# Minibinder replacements against a DUF6527 family protein

The target is a DUF6527 family protein from Gammaproteobacteria.

Target sequence: MSAFVAISPVLASASEGSVAFFCKGCDAPHIIHVGQGSGERWSFNGNYERPTFSPSVLVTWSPGRVCHSFIADGRIQYLDDSFHEIAGQTVDLARWAENWEAW

Starting binder sequence: QKAKKLKNGGYEIPNGFVMAEFKKEFNKLKASKLSKKEKRRIGYEVIKKLRKEHPEFEDDLYELFESAIEPLVRQ

Predicted complex (target, then binder):
Amino acid sequence: MSAFVAISPVLASASEGSVAFFCKGCDAPHIIHVGQGSGERWSFNGNYERPTFSPSVLVTWSPGRVCHSFIADGRIQYLDDSFHEIAGQTVDLARWAENWEAW
Amino acid sequence: QKAKKLKNGGYEIPNGFVMAEFKKEFNKLKASKLSKKEKRRIGYEVIKKLRKEHPEFEDDLYELFESAIEPLVRQ
């Protein structure tokens, strides 16, 4: 089965029970490791429509170029240290299927 | 790549540069007039190169890249 099949309007499947969301700031998916597995695992509130993950998510593109966010109640809050134009904003999570298909 | 705990309490996924490099090549394929067969061949060569250069590359990221290529060339 191919990864990144939508499992809600805003989340997609990833391997080993992990999930992905589409980050409009990075124009790319980000993977959140939940459930059982090696490494650190985010807590997930189990709400696929309006997810909350804890703790924050930091994606490092290159030294000094990061996307840093909190995801709560189906919204993503980008912190000011994010490299892209929507740093400091809180927006609804992007719809997975539409953004992935255009990607 | 496994998530790593940061000293400030957040978690990190340190694979953005691999994703950025793949996206650059993927966009070139997406825009090209190459046949679907040739796009598939080139797409898998990009994935192979990235996995060789980044042996820590997680299966999740490999499947992500493969999933991007399959819709591009599926008939």

All structures and binding effects described here are computational predictions, with no experimental measurement behind them.

## Binder helices 1 and 3

The first candidate makes two replacements in binder helix 3, D60E and E63R. The starting design, which serves as the reference, has no reliable placement on the target, so neither original residue has assignable contacts. Predicted affinity decreases. The longer acid and the charge reversal leave the placement unsettled, and both are discarded.

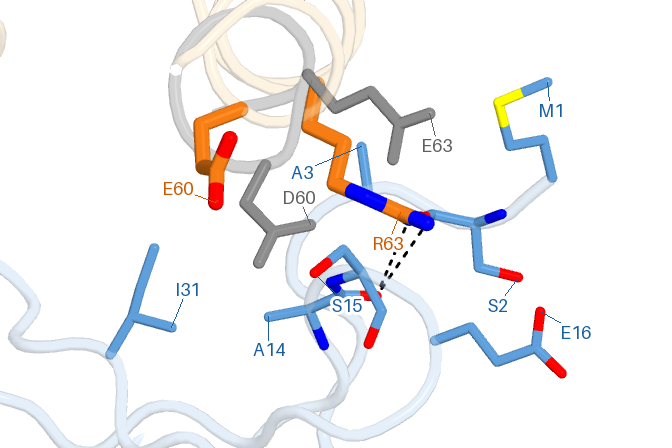
D60E and E63R near target A14, S15, E16 and I31, with old side chains in gray, new ones in orange and target residues in blue. Dashes in these pictures mark polar contacts in a single prediction; the text follows the consensus of the predictions, so the two can differ.

F22Y adds a hydroxyl to a helix 1 ring whose target partners are likewise unknown. The modelled interaction gets weaker. No trustworthy complex emerges to show why, although a hydroxyl can be costly if buried without a partner.

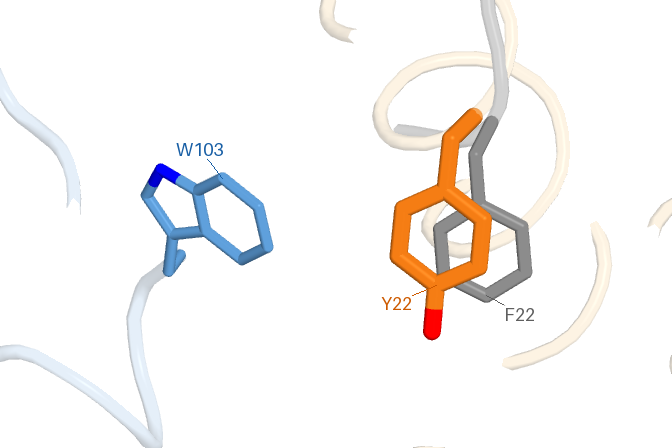
F22Y beside target W103, with the old binder overlaid on the new pose.

The neighboring K23, also without defined contacts, changes from positive to negative in K23E. This replacement is predicted to be damaging. The binding mode remains uncertain, so the loss cannot be traced to a particular charge pair.

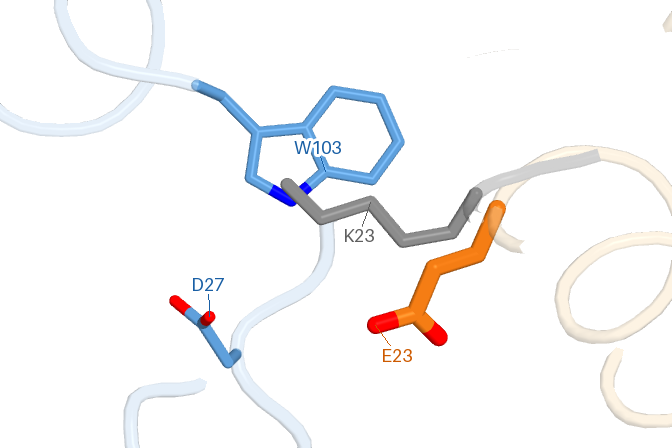
K23E with target D27 and W103.

The next candidate combines N15D, in the loop before helix 1, with A68V in helix 3. Neither original residue has an established partner. By the model, the result is less likely to bind. It still docks ambiguously, and the effects of the added charge and the branched side chain cannot be separated.

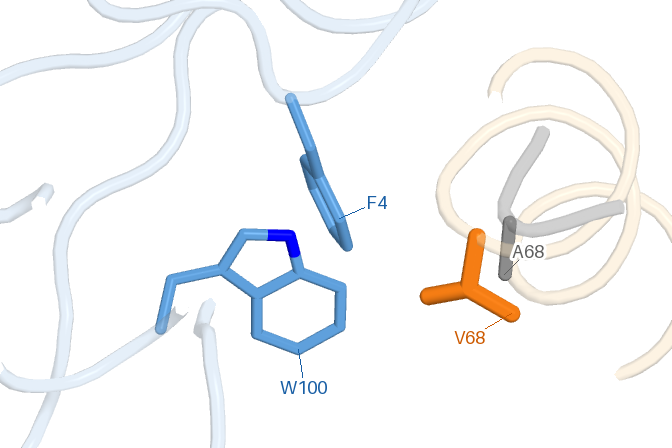
A68V near target F4 and W100, with the old binder overlaid on the new pose.

F17D exchanges an aromatic residue at the start of helix 1, with no known target contacts, for a small acid. Predicted affinity is essentially unchanged. The placement stays unresolved, and the starting design remains the reference.

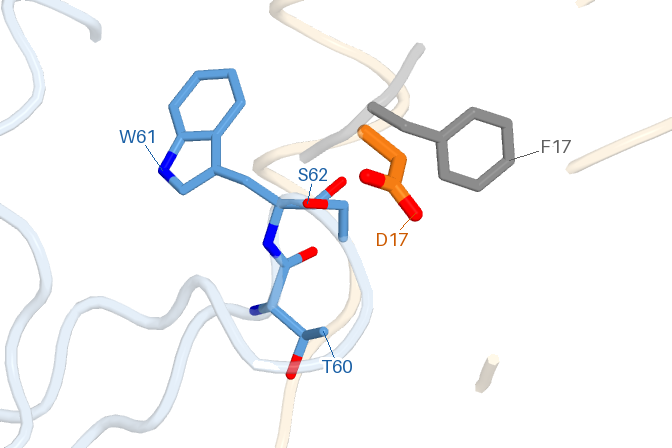
F17D near target T60, W61 and S62.

K23F returns to the unassigned lysine, this time substituting a hydrophobic ring. The candidate is expected to be a weaker binder and gains no dependable pose. Since glutamate also fares poorly here, the lysine's positive charge may be useful.

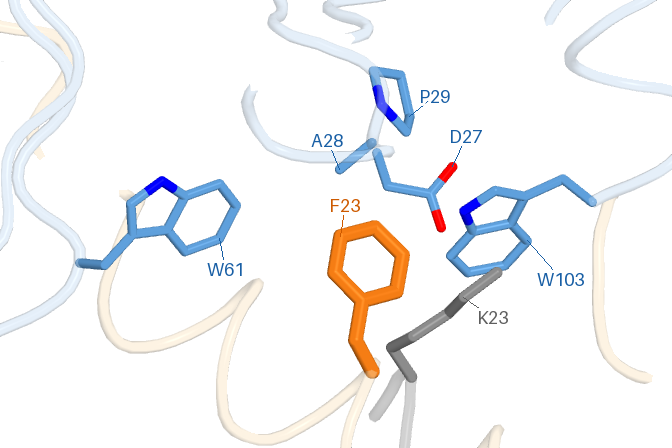
K23F among target D27, P29, W61 and W103.

E12R in strand 2, F26V in helix 1 and L64F in helix 3 come together, all at positions whose contacts are undetermined. The modelled interaction weakens. With the complex still uncertain, the loss cannot be attributed to any one of the three.

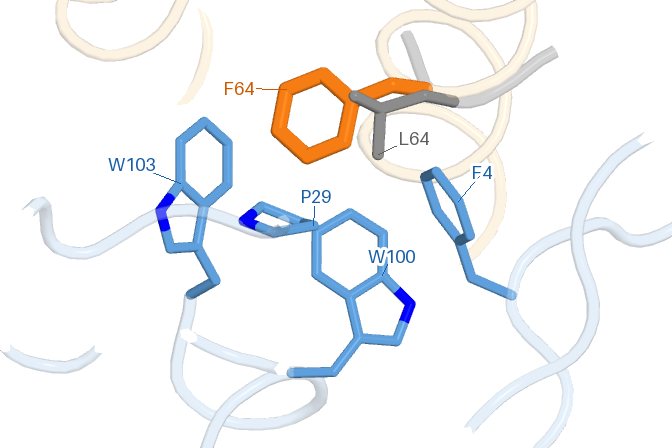
L64F with target F4, P29, W100 and W103.

F17D and F26K replace two helix 1 phenylalanines, neither with a defined partner, by charged residues. Predicted affinity increases greatly, and this candidate becomes the reference. The binder now has a well-defined position: D17 grazes target T60 and W61, while K26 hydrogen bonds to the backbone of target W103.

W103 ends the modelled target chain, where a lysine could complement the terminal carboxylate. F17D alone makes little difference, which points to K26 or to cooperation between the two, but F26K is not tested alone.

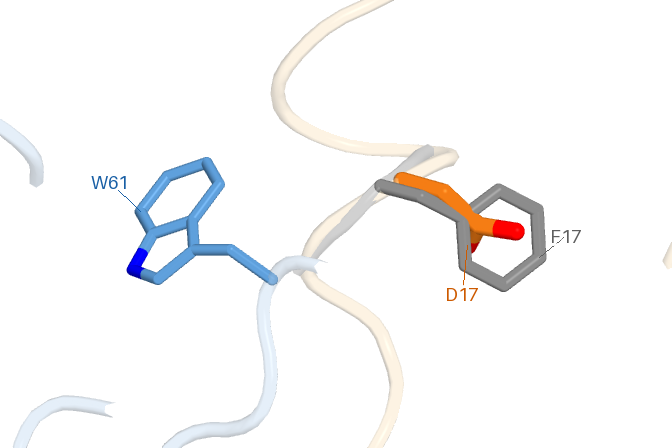
F17D beside target W61.

## The binder's N-terminal loop and helix 3

K2Y alters a loop lysine that hydrogen bonds to target S38 and rests against S38 and G39. The candidate is expected to be a much weaker binder and is dropped. Y2 lies against target H33 instead. Binder E58 and D60 both lose their contacts with that histidine, and D60 also leaves target I31.

A new salt bridge from binder K23 to target D27 and a hydrogen bond from D60 to target S15 do not compensate. The tyrosine ring may be displacing the acidic residues from H33.

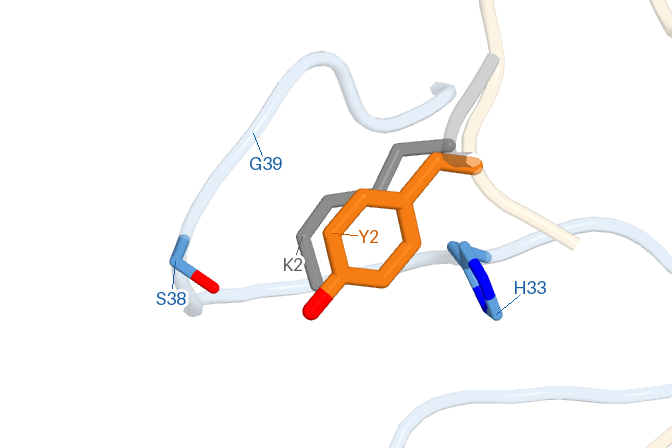
K2Y with target H33, S38 and G39.

P71I replaces a helix 3 proline that has no persistent contact with the target. The change is predicted to be advantageous and is carried forward. I71 packs against target W100 and E101. Further along the binder, R74 forms a salt bridge with E101 and Q75 hydrogen bonds to its backbone. Binder K23 also pairs with target D27, while hydrogen bonds from binder K2 to target S38 and binder E63 to target S15 disappear.

Isoleucine probably helps both by covering the tryptophan with a nonpolar side chain and by restoring the helical backbone NH that proline lacks.

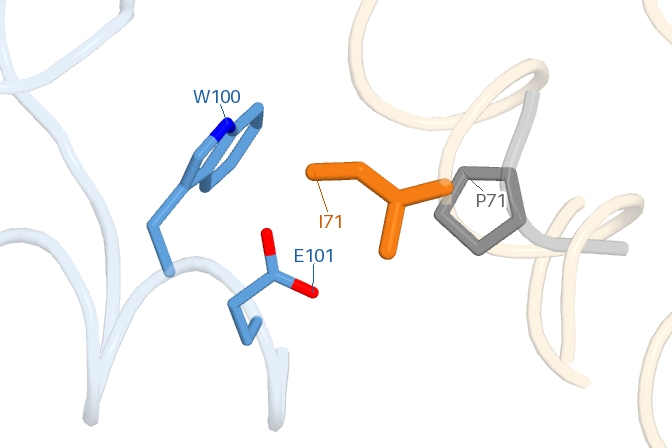
P71I against target W100 and E101.

L64I and A68Q modify the same face of helix 3. In the reference, L64 sits among target F4, P29, I31 and W100, and A68 touches W100 and W103. The modelled interaction gets far weaker, so neither replacement is kept.

Both new residues retain those partners, and Q68 adds a hydrogen bond to the W100 backbone. Binder E63 and S67 also gain packing contacts. However, the backbone hydrogen bonds from binder G16 and D17 to target T60 and W61 are lost, as is the bond from binder D60 to target H33. Altered branching or extra bulk may reseat the helix at the expense of these more distant contacts.

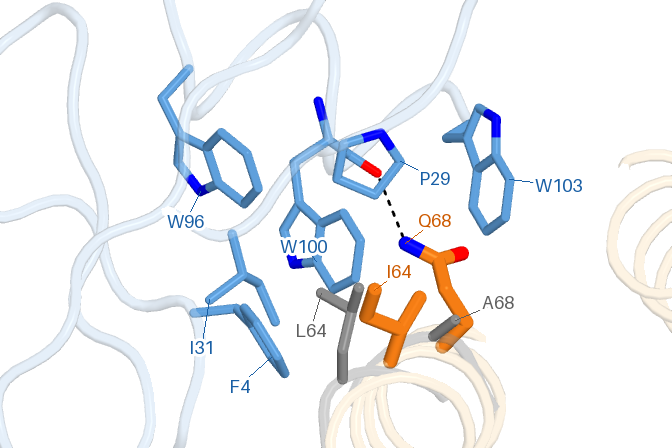
L64I and A68Q among target F4, P29, I31, W100 and W103.

## The binder's strands and the adjoining helices

K5H and L6S fall in strand 1, where K5 lies against target E40 and L6 against target L58. The pair is predicted to be tolerated, with no clear gain, and the reference stays as it is. H5 only brushes target H68 and L79, and S6 makes no lasting contact. The original contacts therefore appear to be peripheral.

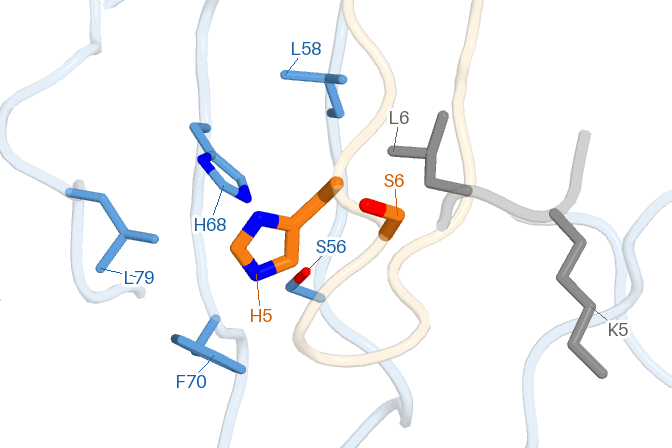
K5H and L6S near target S56, L58, H68 and L79, with the old binder overlaid on the new pose.

The next candidate carries E12D, N15E and K23D. Binder E12 packs against and hydrogen bonds to target T60, which N15 touches lightly. K23 rests on target W103 and engages D27 through a salt bridge and a bond to its backbone. Predicted affinity decreases sharply, and the set is rejected.

The binder shifts, D12 and E15 hold no regular contacts, and D23 moves to target W61 and R65. Binder S67 gains contact with target W100, but I13, G16 and D17 lose their backbone hydrogen bonds to target T60 and W61. Repulsion between D23 and target D27 is plausible and fits the earlier K23E result, although the shorter reach of D12 could also matter.

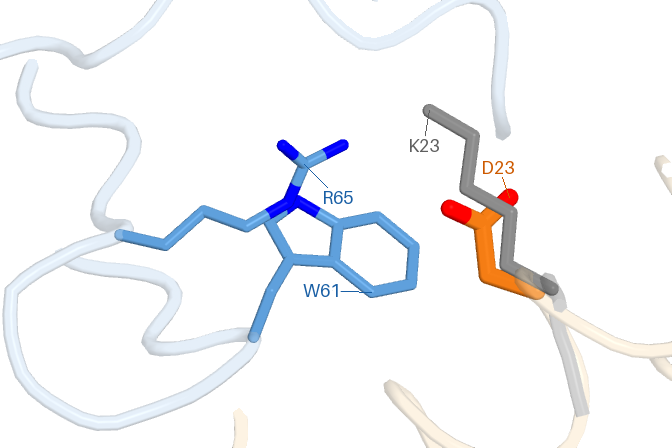
K23D with target W61 and R65, with the old binder overlaid on the new pose.

G10V and A68I enlarge two small residues. G10, in strand 2, just reaches target P55 and S56, while A68 sits against target W100 and W103. The model finds this candidate far less likely to bind, and it is set aside. It no longer has a reliable pose. Valine may restrict a backbone that needs glycine's flexibility, or isoleucine may crowd the tryptophans. Every enlargement of A68 accompanies a loss, but always alongside another replacement.

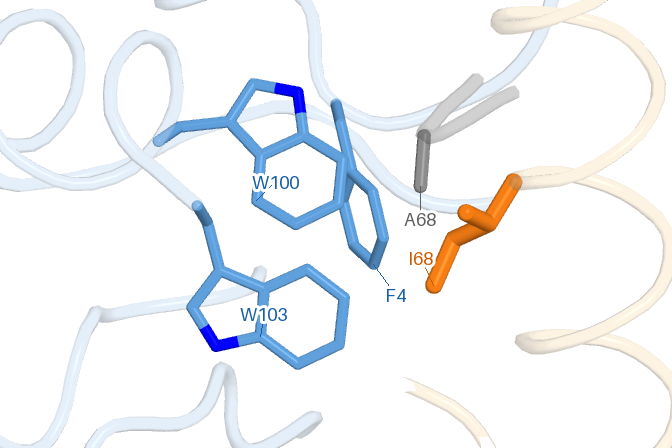
A68I near target F4, W100 and W103.

F22L removes the helix 1 ring that packs against target W103. The replacement is predicted to be highly damaging, and F22 stays. L22 makes no sustained target contact. Elsewhere, binder I13 loses target V57 and binder D60 loses I31 and H33, despite new contacts from binder Y11, M19 and E58.

Leucine probably lacks the reach and flat surface needed to meet the tryptophan. The earlier decline with tyrosine, though on an uncertain pose, suggests a preference for phenylalanine over aromatic residues in general.

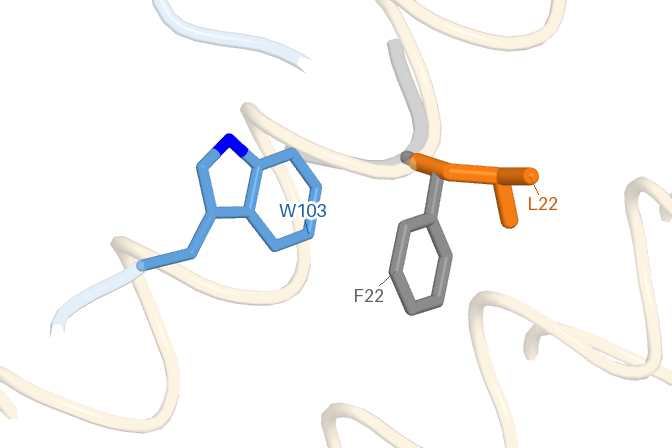
F22L beside target W103.

## Binder helix 2 and the strand and helix contact faces

I42K, I47V and K48R all lie in helix 2, at positions that make no regular contact with the target. The candidate is expected to be a stronger binder and becomes the reference. The new residues also stay clear of the target. Binder K23 gives up its salt bridge with target D27 and gains a hydrogen bond to the W103 backbone. The contacts offer little explanation for the gain, which may arise indirectly through the binder's own packing or charge.

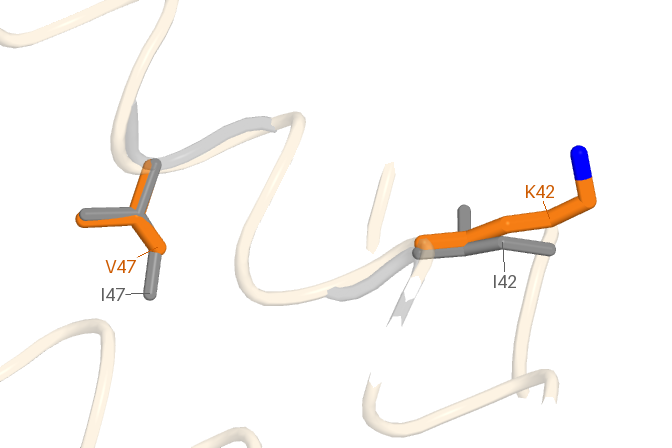
I42K and I47V, with no target residue close enough to be drawn.

E12F, D17W and L64Y place aromatic side chains at three interface positions. Binder E12 touches and hydrogen bonds to target T60, D17 makes a backbone hydrogen bond with W61, and L64 nestles among F4, P29, I31 and W100. The modelled interaction becomes much weaker, and the candidate is discarded. No dependable pose survives. The rings may be too bulky for these sites, but their individual effects are unresolved.

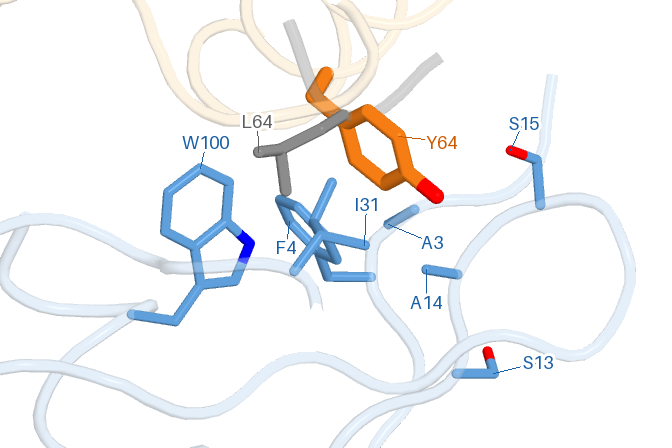
L64Y with target F4, S15, I31 and W100.

## What the predictions favor

The best design overall carries F17D, F26K, I42K, I47V, K48R and P71I. It has a confidently modelled interface and is predicted to bind far more strongly than the starting design.

Final binder sequence: QKAKKLKNGGYEIPNGDVMAEFKKEKNKLKASKLSKKEKRRKGYEVVRKLRKEHPEFEDDLYELFESAIEILVRQ

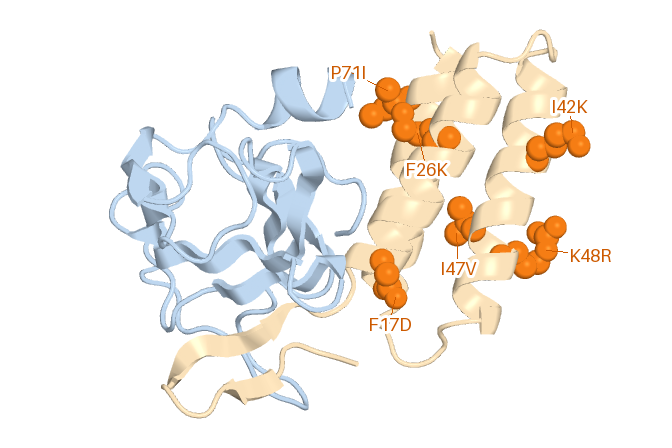
The whole final complex, with the target in pale blue, the binder in pale orange and side chains that differ from the start as orange spheres.

The predictions favor a binder that pairs its backbone with the target's strand around L58 and T60. Binder Y11, I13, G16 and D17 supply hydrogen bonds along target S56, L58, T60 and W61. The aromatic Y11 and aliphatic I13 also cover target W42 and nearby residues, while binder E12 offers a polar partner to T60. Extra side-chain contacts elsewhere do not appear to make up for disrupting this pairing.

The target's tryptophans favor closely fitted nonpolar side chains. Binder M19 and A20 meet W61, phenylalanine at 22 meets W103, and isoleucine at 71 meets W100. Single replacements directly support the choices at 22 and 71. Leucine at 64 and alanine at 68 complete this surface, although the evidence for them comes from combined replacements.

Around these contacts, the model favors lysines at binder positions 23 and 26 for the W103 backbone, R74 for target E101, and the acidic E58 and D60 beside target H33. It disfavors tyrosine at binder position 2, leucine or tyrosine at 22, and an acid or phenylalanine at 23. With less certainty, it also argues against added bulk at 10, 64 and 68.